Designing a minibinder against a YdhG-like protein

The target is a YdhG-like domain-containing protein from Bacteroidota, possibly just one domain of it. Its binding site is a stretch of beta strands bordered by helices and loops, with a mix of nonpolar, polar and charged side chains.

Target sequence: MTPPSQLDQFLASYDEQIIYNALVLRELVISTLPDITEQIDVSAKMIAYCYGNKYAELICVIIPSKKGLKLGFNRGTSLPDPNGLLKGTGKISRYVEIKKTEDIQDPAVKVLIEEGLKLYREQITK

Starting binder, 87 residues: MEALVRSFSRRQRRALSRRLRRAAMRAQRRELMADEGDDELEDDGAGADGAGDPAVNEVVDYMARLAPADVPEFFSEVYTLEEILSQ

The two are predicted to dock like this:
Amino acid sequence: MTPPSQLDQFLASYDEQIIYNALVLRELVISTLPDITEQIDVSAKMIAYCYGNKYAELICVIIPSKKGLKLGFNRGTSLPDPNGLLKGTGKISRYVEIKKTEDIQDPAVKVLIEEGLKLYREQITK
Amino acid sequence: MEALVRSFSRRQRRALSRRLRRAAMRAQRRELMADEGDDELEDDGAGADGAGDPAVNEVVDYMARLAPADVPEFFSEVYTLEEILSQ
Repeated sequence: MTPPSQLDQFLASYDEQIIYNALVLRELVISTLPDITEQIDVSAKMIAYCYGNKYAELICVIIPSKKGLKLGFNRGTSLPDPNGLLKGTGKISRYVEIKKTEDIQDPAVKVLIEEGLKLYREQITK
Repeated sequence: MEALVRSFSRRQRRALSRRLRRAAMRAQRRELMADEGDDELEDDGAGADGAGDPAVNEVVDYMARLAPADVPEFFSEVYTLEEILSQ
């Protein structure tokens, strides 16, 4: 019997559809971002994807909640968003709202993740 | 304050970094969830991490009081300024 992973334990309290969508979204993020570090942040109740510990090294976060699932970008106002997927009221952060599995299949979601990586790479070369 | 932070051991630097990152990540979640009224996070400042180290606590308290323009440059090597001060 394999013990539950930290990811399994983190997701266990959410509705089954939210868990499923979180895992599908997770696979998209990991497959899109080479060598990305995944950090299960129990204190902030989110899954962080980063290349280091500094804020500029954070690419995106997955935020499950009782009502749904968000893919967050800490510098979302700096991302190109020609398809209008980004929502939010933060000063610099934005998110994509995921209501159903098909939302994750929209190619624009993967493009936003790629643009997040591009923004990070531009910042570390300065 | 600079002399104090520069004198920190590797353990103290890790504790300080973890506490500031924890606060920044919690603030980010709150910002991203603000339009939904989701209140799943409790108000919890220094929690479980390093609360017993008075020198680390002093630096955390000092940083919490600063305006963004007042943050000393030596912190930029370890911490993001936006995460430390205000959003």

All structures and outcomes here are computed, not measured. The starting binder, our first lead, meets the site mainly through its second helix. Each design is built on the current lead and compared with it. Residues belong to the binder unless marked as the target's.

1. Swapping in Glu36Asp leaves predicted binding about the same. Glu36 forms a salt bridge with target Lys70 but lies near the like charge of target Glu97. The shorter aspartate keeps the bridge and makes a backbone hydrogen bond to target Lys67, so either acid seems to serve. The lead is unchanged.

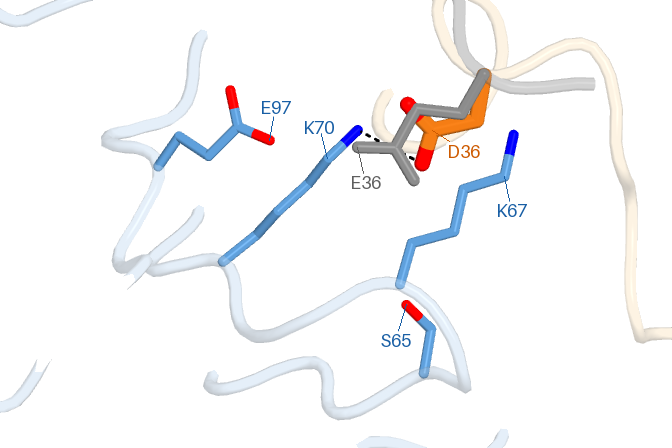
Glu36Asp, with the old side chain gray, the new one orange, and target Ser65, Lys67, Lys70 and Glu97 blue. Each close-up shows one of several predicted models, with close polar atoms joined by dashes; some don't hold up in repeat predictions, and the text doesn't count them.

2. If you make Arg26Val + Glu31Lys + Glu36Leu + Glu83Lys, predicted binding drops sharply. No reliable pose emerges, so only the old contacts offer clues. Valine cannot make Arg26's side-chain hydrogen bonds to target Ser43, leucine cannot form a salt bridge with target Lys70, and Lys31 would put positive charge near target Lys91. Any of these could contribute, and the set is discarded.

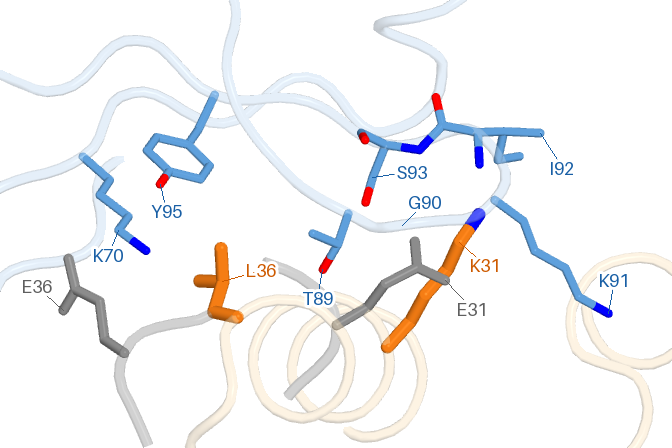
Glu36Leu and Glu31Lys laid onto the earlier pose, near target Lys70, Lys91 and Ser93.

3. In the Arg29Lys + Leu32His + Asp35Val + Glu83Leu variant, modelled recognition of the target is far poorer, again without a trustworthy pose. In the lead, Leu32 nestles among target Ile63, Gly72, Ser93, Arg94 and Tyr95, where polar histidine may fit badly. Arg29's hydrogen bonds to the target backbone and Asp35's links to target Lys70 and Tyr95 are also at risk, so no single cause stands out.

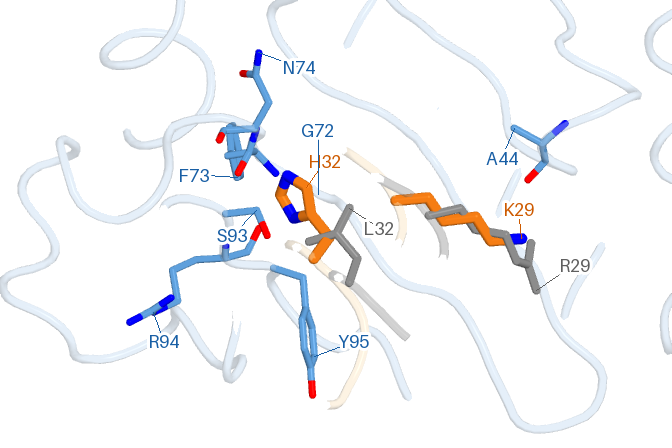
Leu32His and Arg29Lys laid onto the earlier pose, near target Ala44, Gly72 and Tyr95.

4. Predicted affinity after Met33Thr + Val78Trp stands about level with that of the current lead, which stays. Threonine only grazes target Ile63 and Lys70, where methionine rests against both, and Asp35 loses its salt bridge. Position 78, in helix 4, makes no lasting contact either way. The thinner packing appears tolerable here.

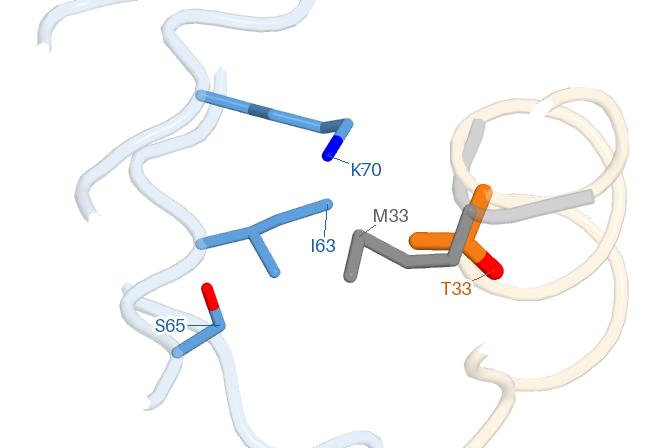
Met33Thr beside target Ile63, Ser65 and Lys70.

5. Swapping in Arg26His + Glu40Tyr gives a weaker predicted binder. Histidine preserves the hydrogen bonds to target Ser43 and the packing on target Ala44. In the loop, however, Tyr40 loses Glu40's contacts with target Lys45, Ser65 and Lys66. That is the more visible loss, though neither replacement is tested alone.

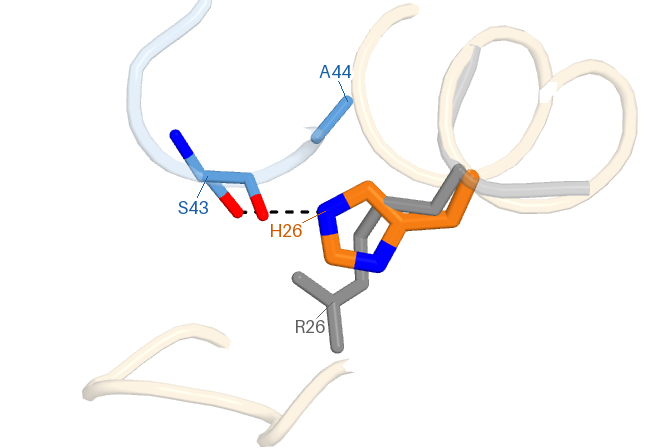
Arg26His beside target Ser43 and Ala44.

6. If you make Glu82Gln, computed binding stays about where it is. Neither side chain at this helix 4 position holds a steady contact with the target, which probably explains why removing the charge matters little. The starting binder remains the lead.

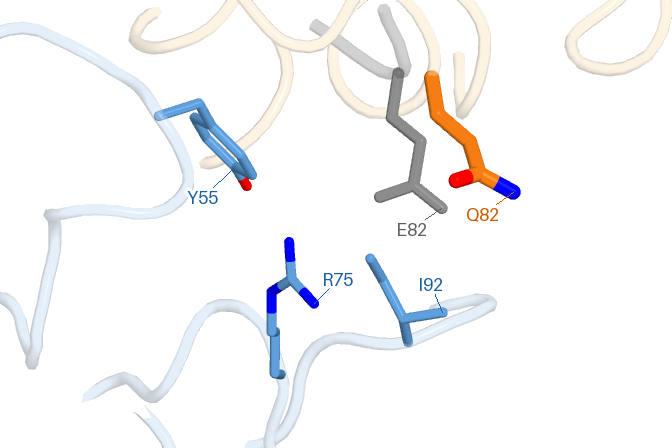
Glu82Gln with target Tyr55, Arg75 and Ile92.

7. In the Arg26Ser + Glu83Ile variant, predicted recognition is much poorer, and the binder cannot be placed with confidence. Serine may be too short to reach target Ser43 and Ala44 as arginine and histidine do. Glu83 has no stable contact in the lead, but its replacement could also matter.

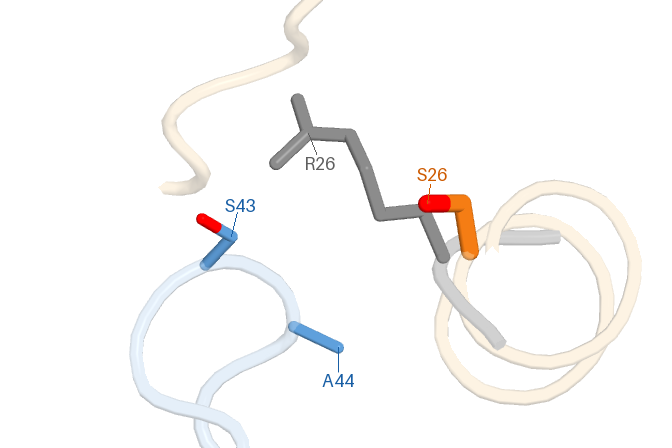
Arg26Ser with target Ser43 and Ala44.

8. Modelled affinity after Gln28Leu + Glu36Asp + Glu40Thr + Glu82Gln stands above that of the current lead, and all four carry forward. Leu28 lies against target Asn74 as glutamine does, Asp36 keeps the bridge to target Lys70, and Thr40 only brushes target Lys45. Arg29 trades a hydrogen bond for packing on target Ala44, Lys45 and Met46, while Asp35 loses its salt bridge. Since the replacements at 36 and 82 are neutral alone, Leu28 and Thr40 are the likelier contributors. Leucine may be easier to bury than a polar amide.

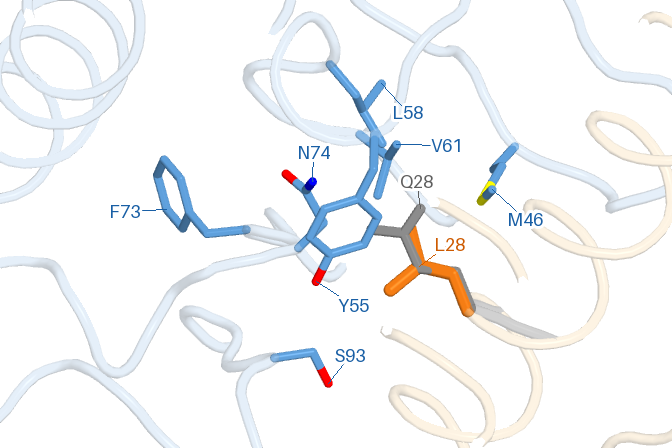
Gln28Leu among target Tyr55, Leu58, Val61 and Asn74.

9. Swapping in Glu31Leu yields a far stronger predicted binder, which becomes the lead. Glutamate rests on target Gly90 and hydrogen-bonds to target Ser93, whereas leucine hardly reaches that serine, so its own contacts do not explain the gain. Elsewhere, Ala24 and Leu28 now meet target Tyr55 as Ile84 leaves it, and Pro72 meets target Lys91. Removing the acid may let the helix settle better.

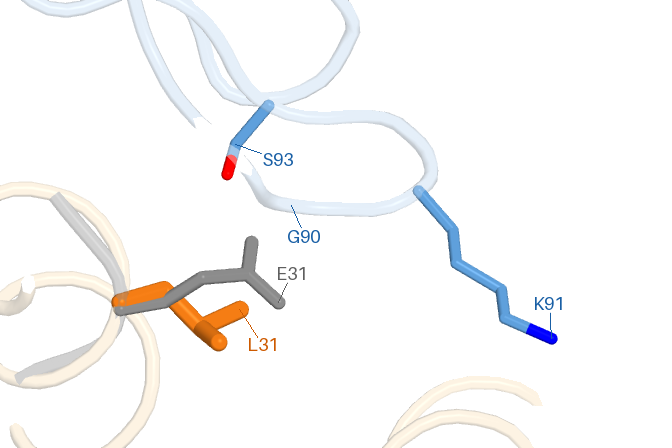
Glu31Leu beside target Gly90, Lys91 and Ser93.

10. If you make Phe75Gln + Glu83Asp, predicted binding falls steeply. In the current lead, helix 4 sets Phe75 against target Tyr55 and pairs Glu83 with target Lys54. Gln75 still touches the tyrosine and adds a hydrogen bond, but lacks the aromatic ring, and the shorter Asp83 loses the salt bridge. Either loss could outweigh the new contacts, which include Ser86 bonding to target Lys54.

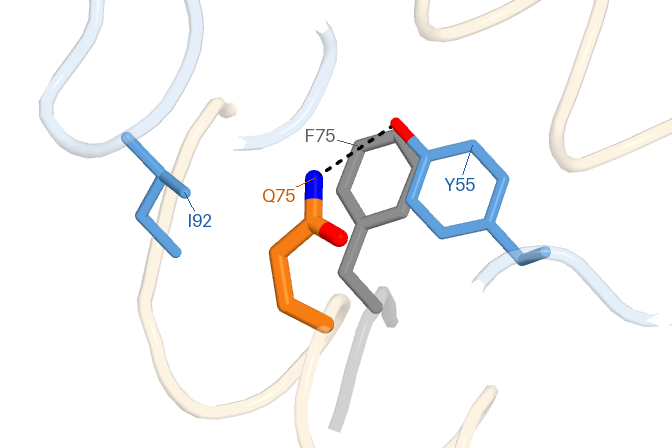
Phe75Gln with target Tyr55 and Ile92.

11. In the Asp43Pro + Pro72Glu variant, computed recognition is better, and both replacements join the lead. Glu72 keeps proline's packing on target Lys91 and adds a hydrogen bond to its backbone. Leu28 also reaches target Val61, and Leu31 reaches target Gly90. Loop position 43 has no steady contact before or after, so Glu72 is the more apparent explanation, although proline could help by stiffening the loop.

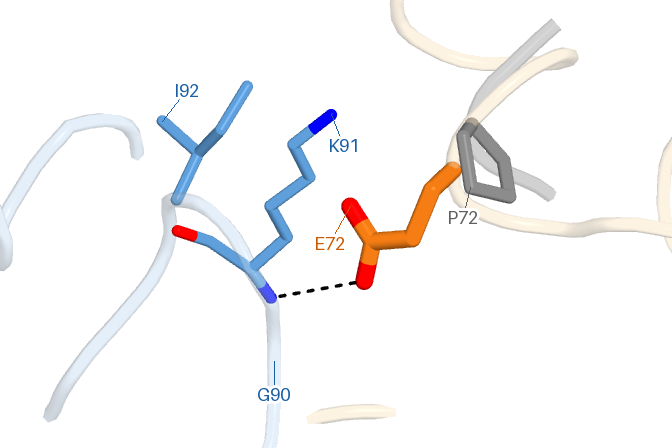
Pro72Glu beside target Gly90, Lys91 and Ile92.

12. Expected affinity after Asp36Arg + Phe75Val stands far below that of the current lead. Arg36 gains a salt bridge to target Glu97 but gives up the one to target Lys70, and now faces like charges on that lysine and target Lys99. Val75 still touches target Tyr55 with a smaller side chain. Repulsion and reduced packing are both plausible causes.

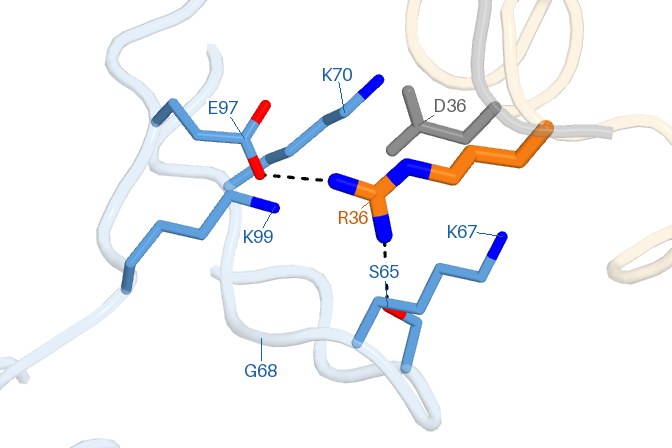
Asp36Arg among target Lys67, Lys70, Glu97 and Lys99.

13. Swapping in Arg22Ile + Ala24Tyr + Leu31Thr + Asp36Lys weakens predicted binding. Ile22 loses the hydrogen bond to target Ser43, Thr31 only skims target Gly90, and Lys36 forfeits the bridge to target Lys70, which Asp35 takes over. Tyr24 bonds to the backbone of target Asn53, but Arg21 loses its bonds to target Gly52 and Asn53, perhaps crowded by the ring. The effects cannot be separated.

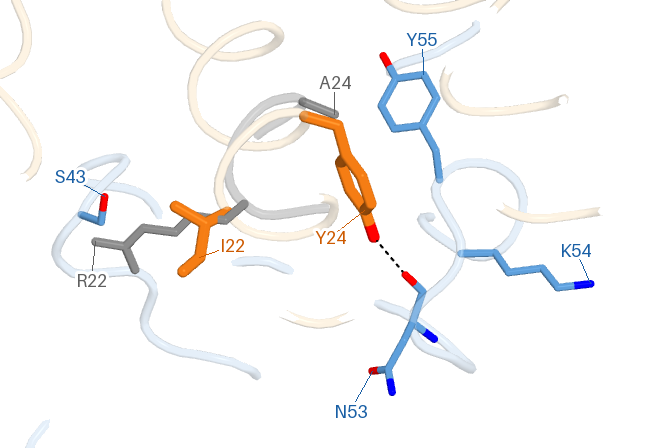
Ala24Tyr and Arg22Ile with target Ser43, Asn53, Lys54 and Tyr55.

14. If you make Leu28Gln + Met33Ala + Gly45Asp + Gln82Phe, modelled binding goes down a long way, and the binder shifts on the site. Gln28 leaves target Tyr55, Val61 and Asn74 for target Ser93. Ala33 no longer reaches target Ile63 or Lys70, and Phe82 loses the contacts Gln82 by now makes with target Lys54 and Tyr55. Loop position 45 has no regular partner either way. The cost probably comes from several losses together.

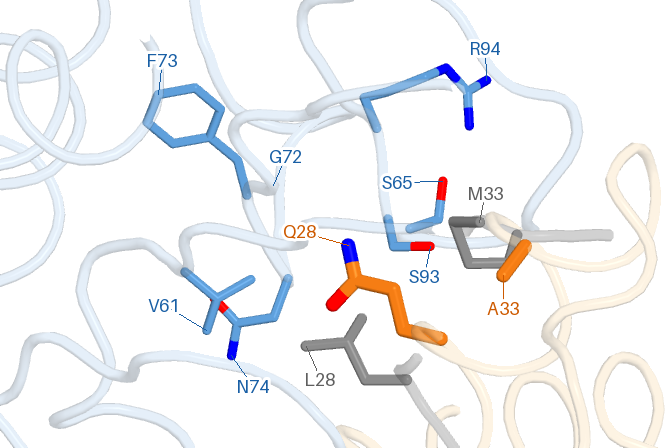
Leu28Gln and Met33Ala with target Val61, Ser65, Asn74 and Ser93.

15. In the Glu72Phe variant, predicted recognition is poorer. The ring lies against target Lys91 and Ile92 but cannot make glutamate's hydrogen bond to the lysine's backbone, and Leu28 slips off target Val61. This single replacement suggests that a polar, acidic partner suits that target loop better than extra nonpolar surface.

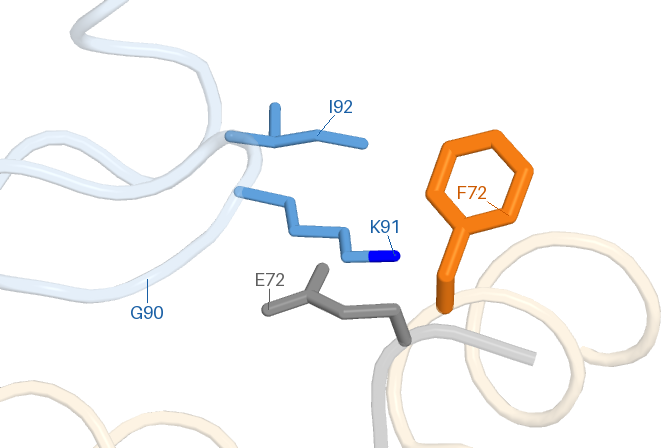
Glu72Phe beside target Gly90, Lys91 and Ile92.

16. Computed affinity after Ser86Thr stands roughly level with that of the current lead, so serine stays. Threonine keeps the packing against target Lys54 but loses the hydrogen bond, which apparently contributes little.

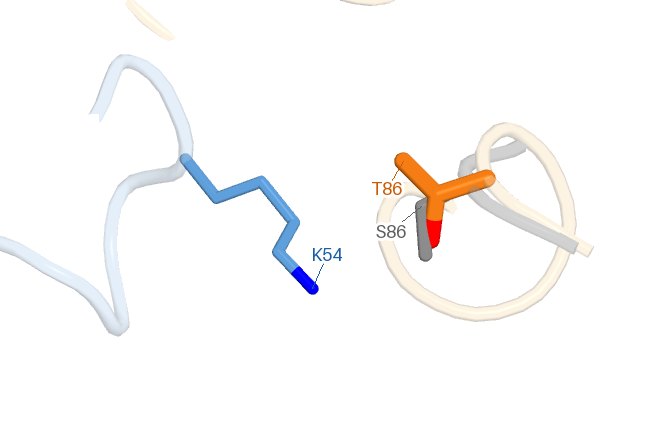
Ser86Thr beside target Lys54.

The best overall is design 11, which has a confidently modelled interface and is predicted to bind far better than the start. It carries Gln28Leu + Glu31Leu + Glu36Asp + Glu40Thr + Asp43Pro + Pro72Glu + Glu82Gln.

Final sequence: MEALVRSFSRRQRRALSRRLRRAAMRALRRLLMADDGDDTLEPDGAGADGAGDPAVNEVVDYMARLAPADVEEFFSEVYTLQEILSQ

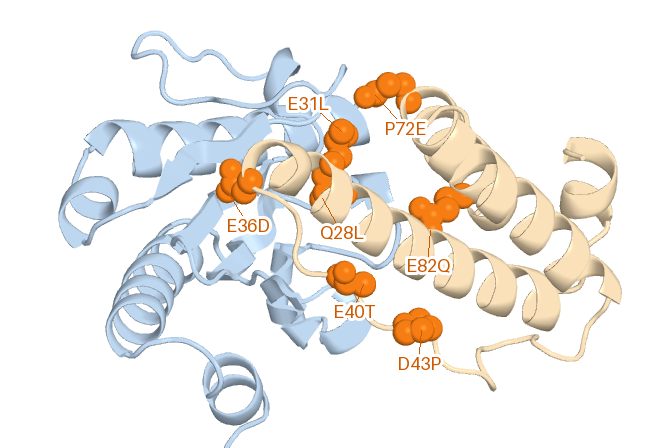
The final complex, with the target pale blue, the binder pale orange and side chains that differ from the start as orange spheres.

The predictions favor a nonpolar face on helix 2, with Met25, Leu28 and Leu32 covering target Met46, Tyr55, Leu58, Val61, Ile63 and Tyr95. Leucine in place of glutamate at 31 is the clearest single gain. Around that face, the best model uses arginines at 21, 22, 26 and 29 as hydrogen-bond donors, and an acid at 36 facing target Lys70. On helix 4, the predictions favor Glu72 at target Lys91, aromatic Phe75 on target Tyr55 and Glu83 paired with target Lys54, while positions 33 and 86 appear to tolerate threonine.

They argue against phenylalanine at 72. Less firmly, since these replacements come only in combinations, they also disfavor short side chains at 26, polar ones at 28 or 32, positive charge at 36, and giving up Phe75 or Glu83.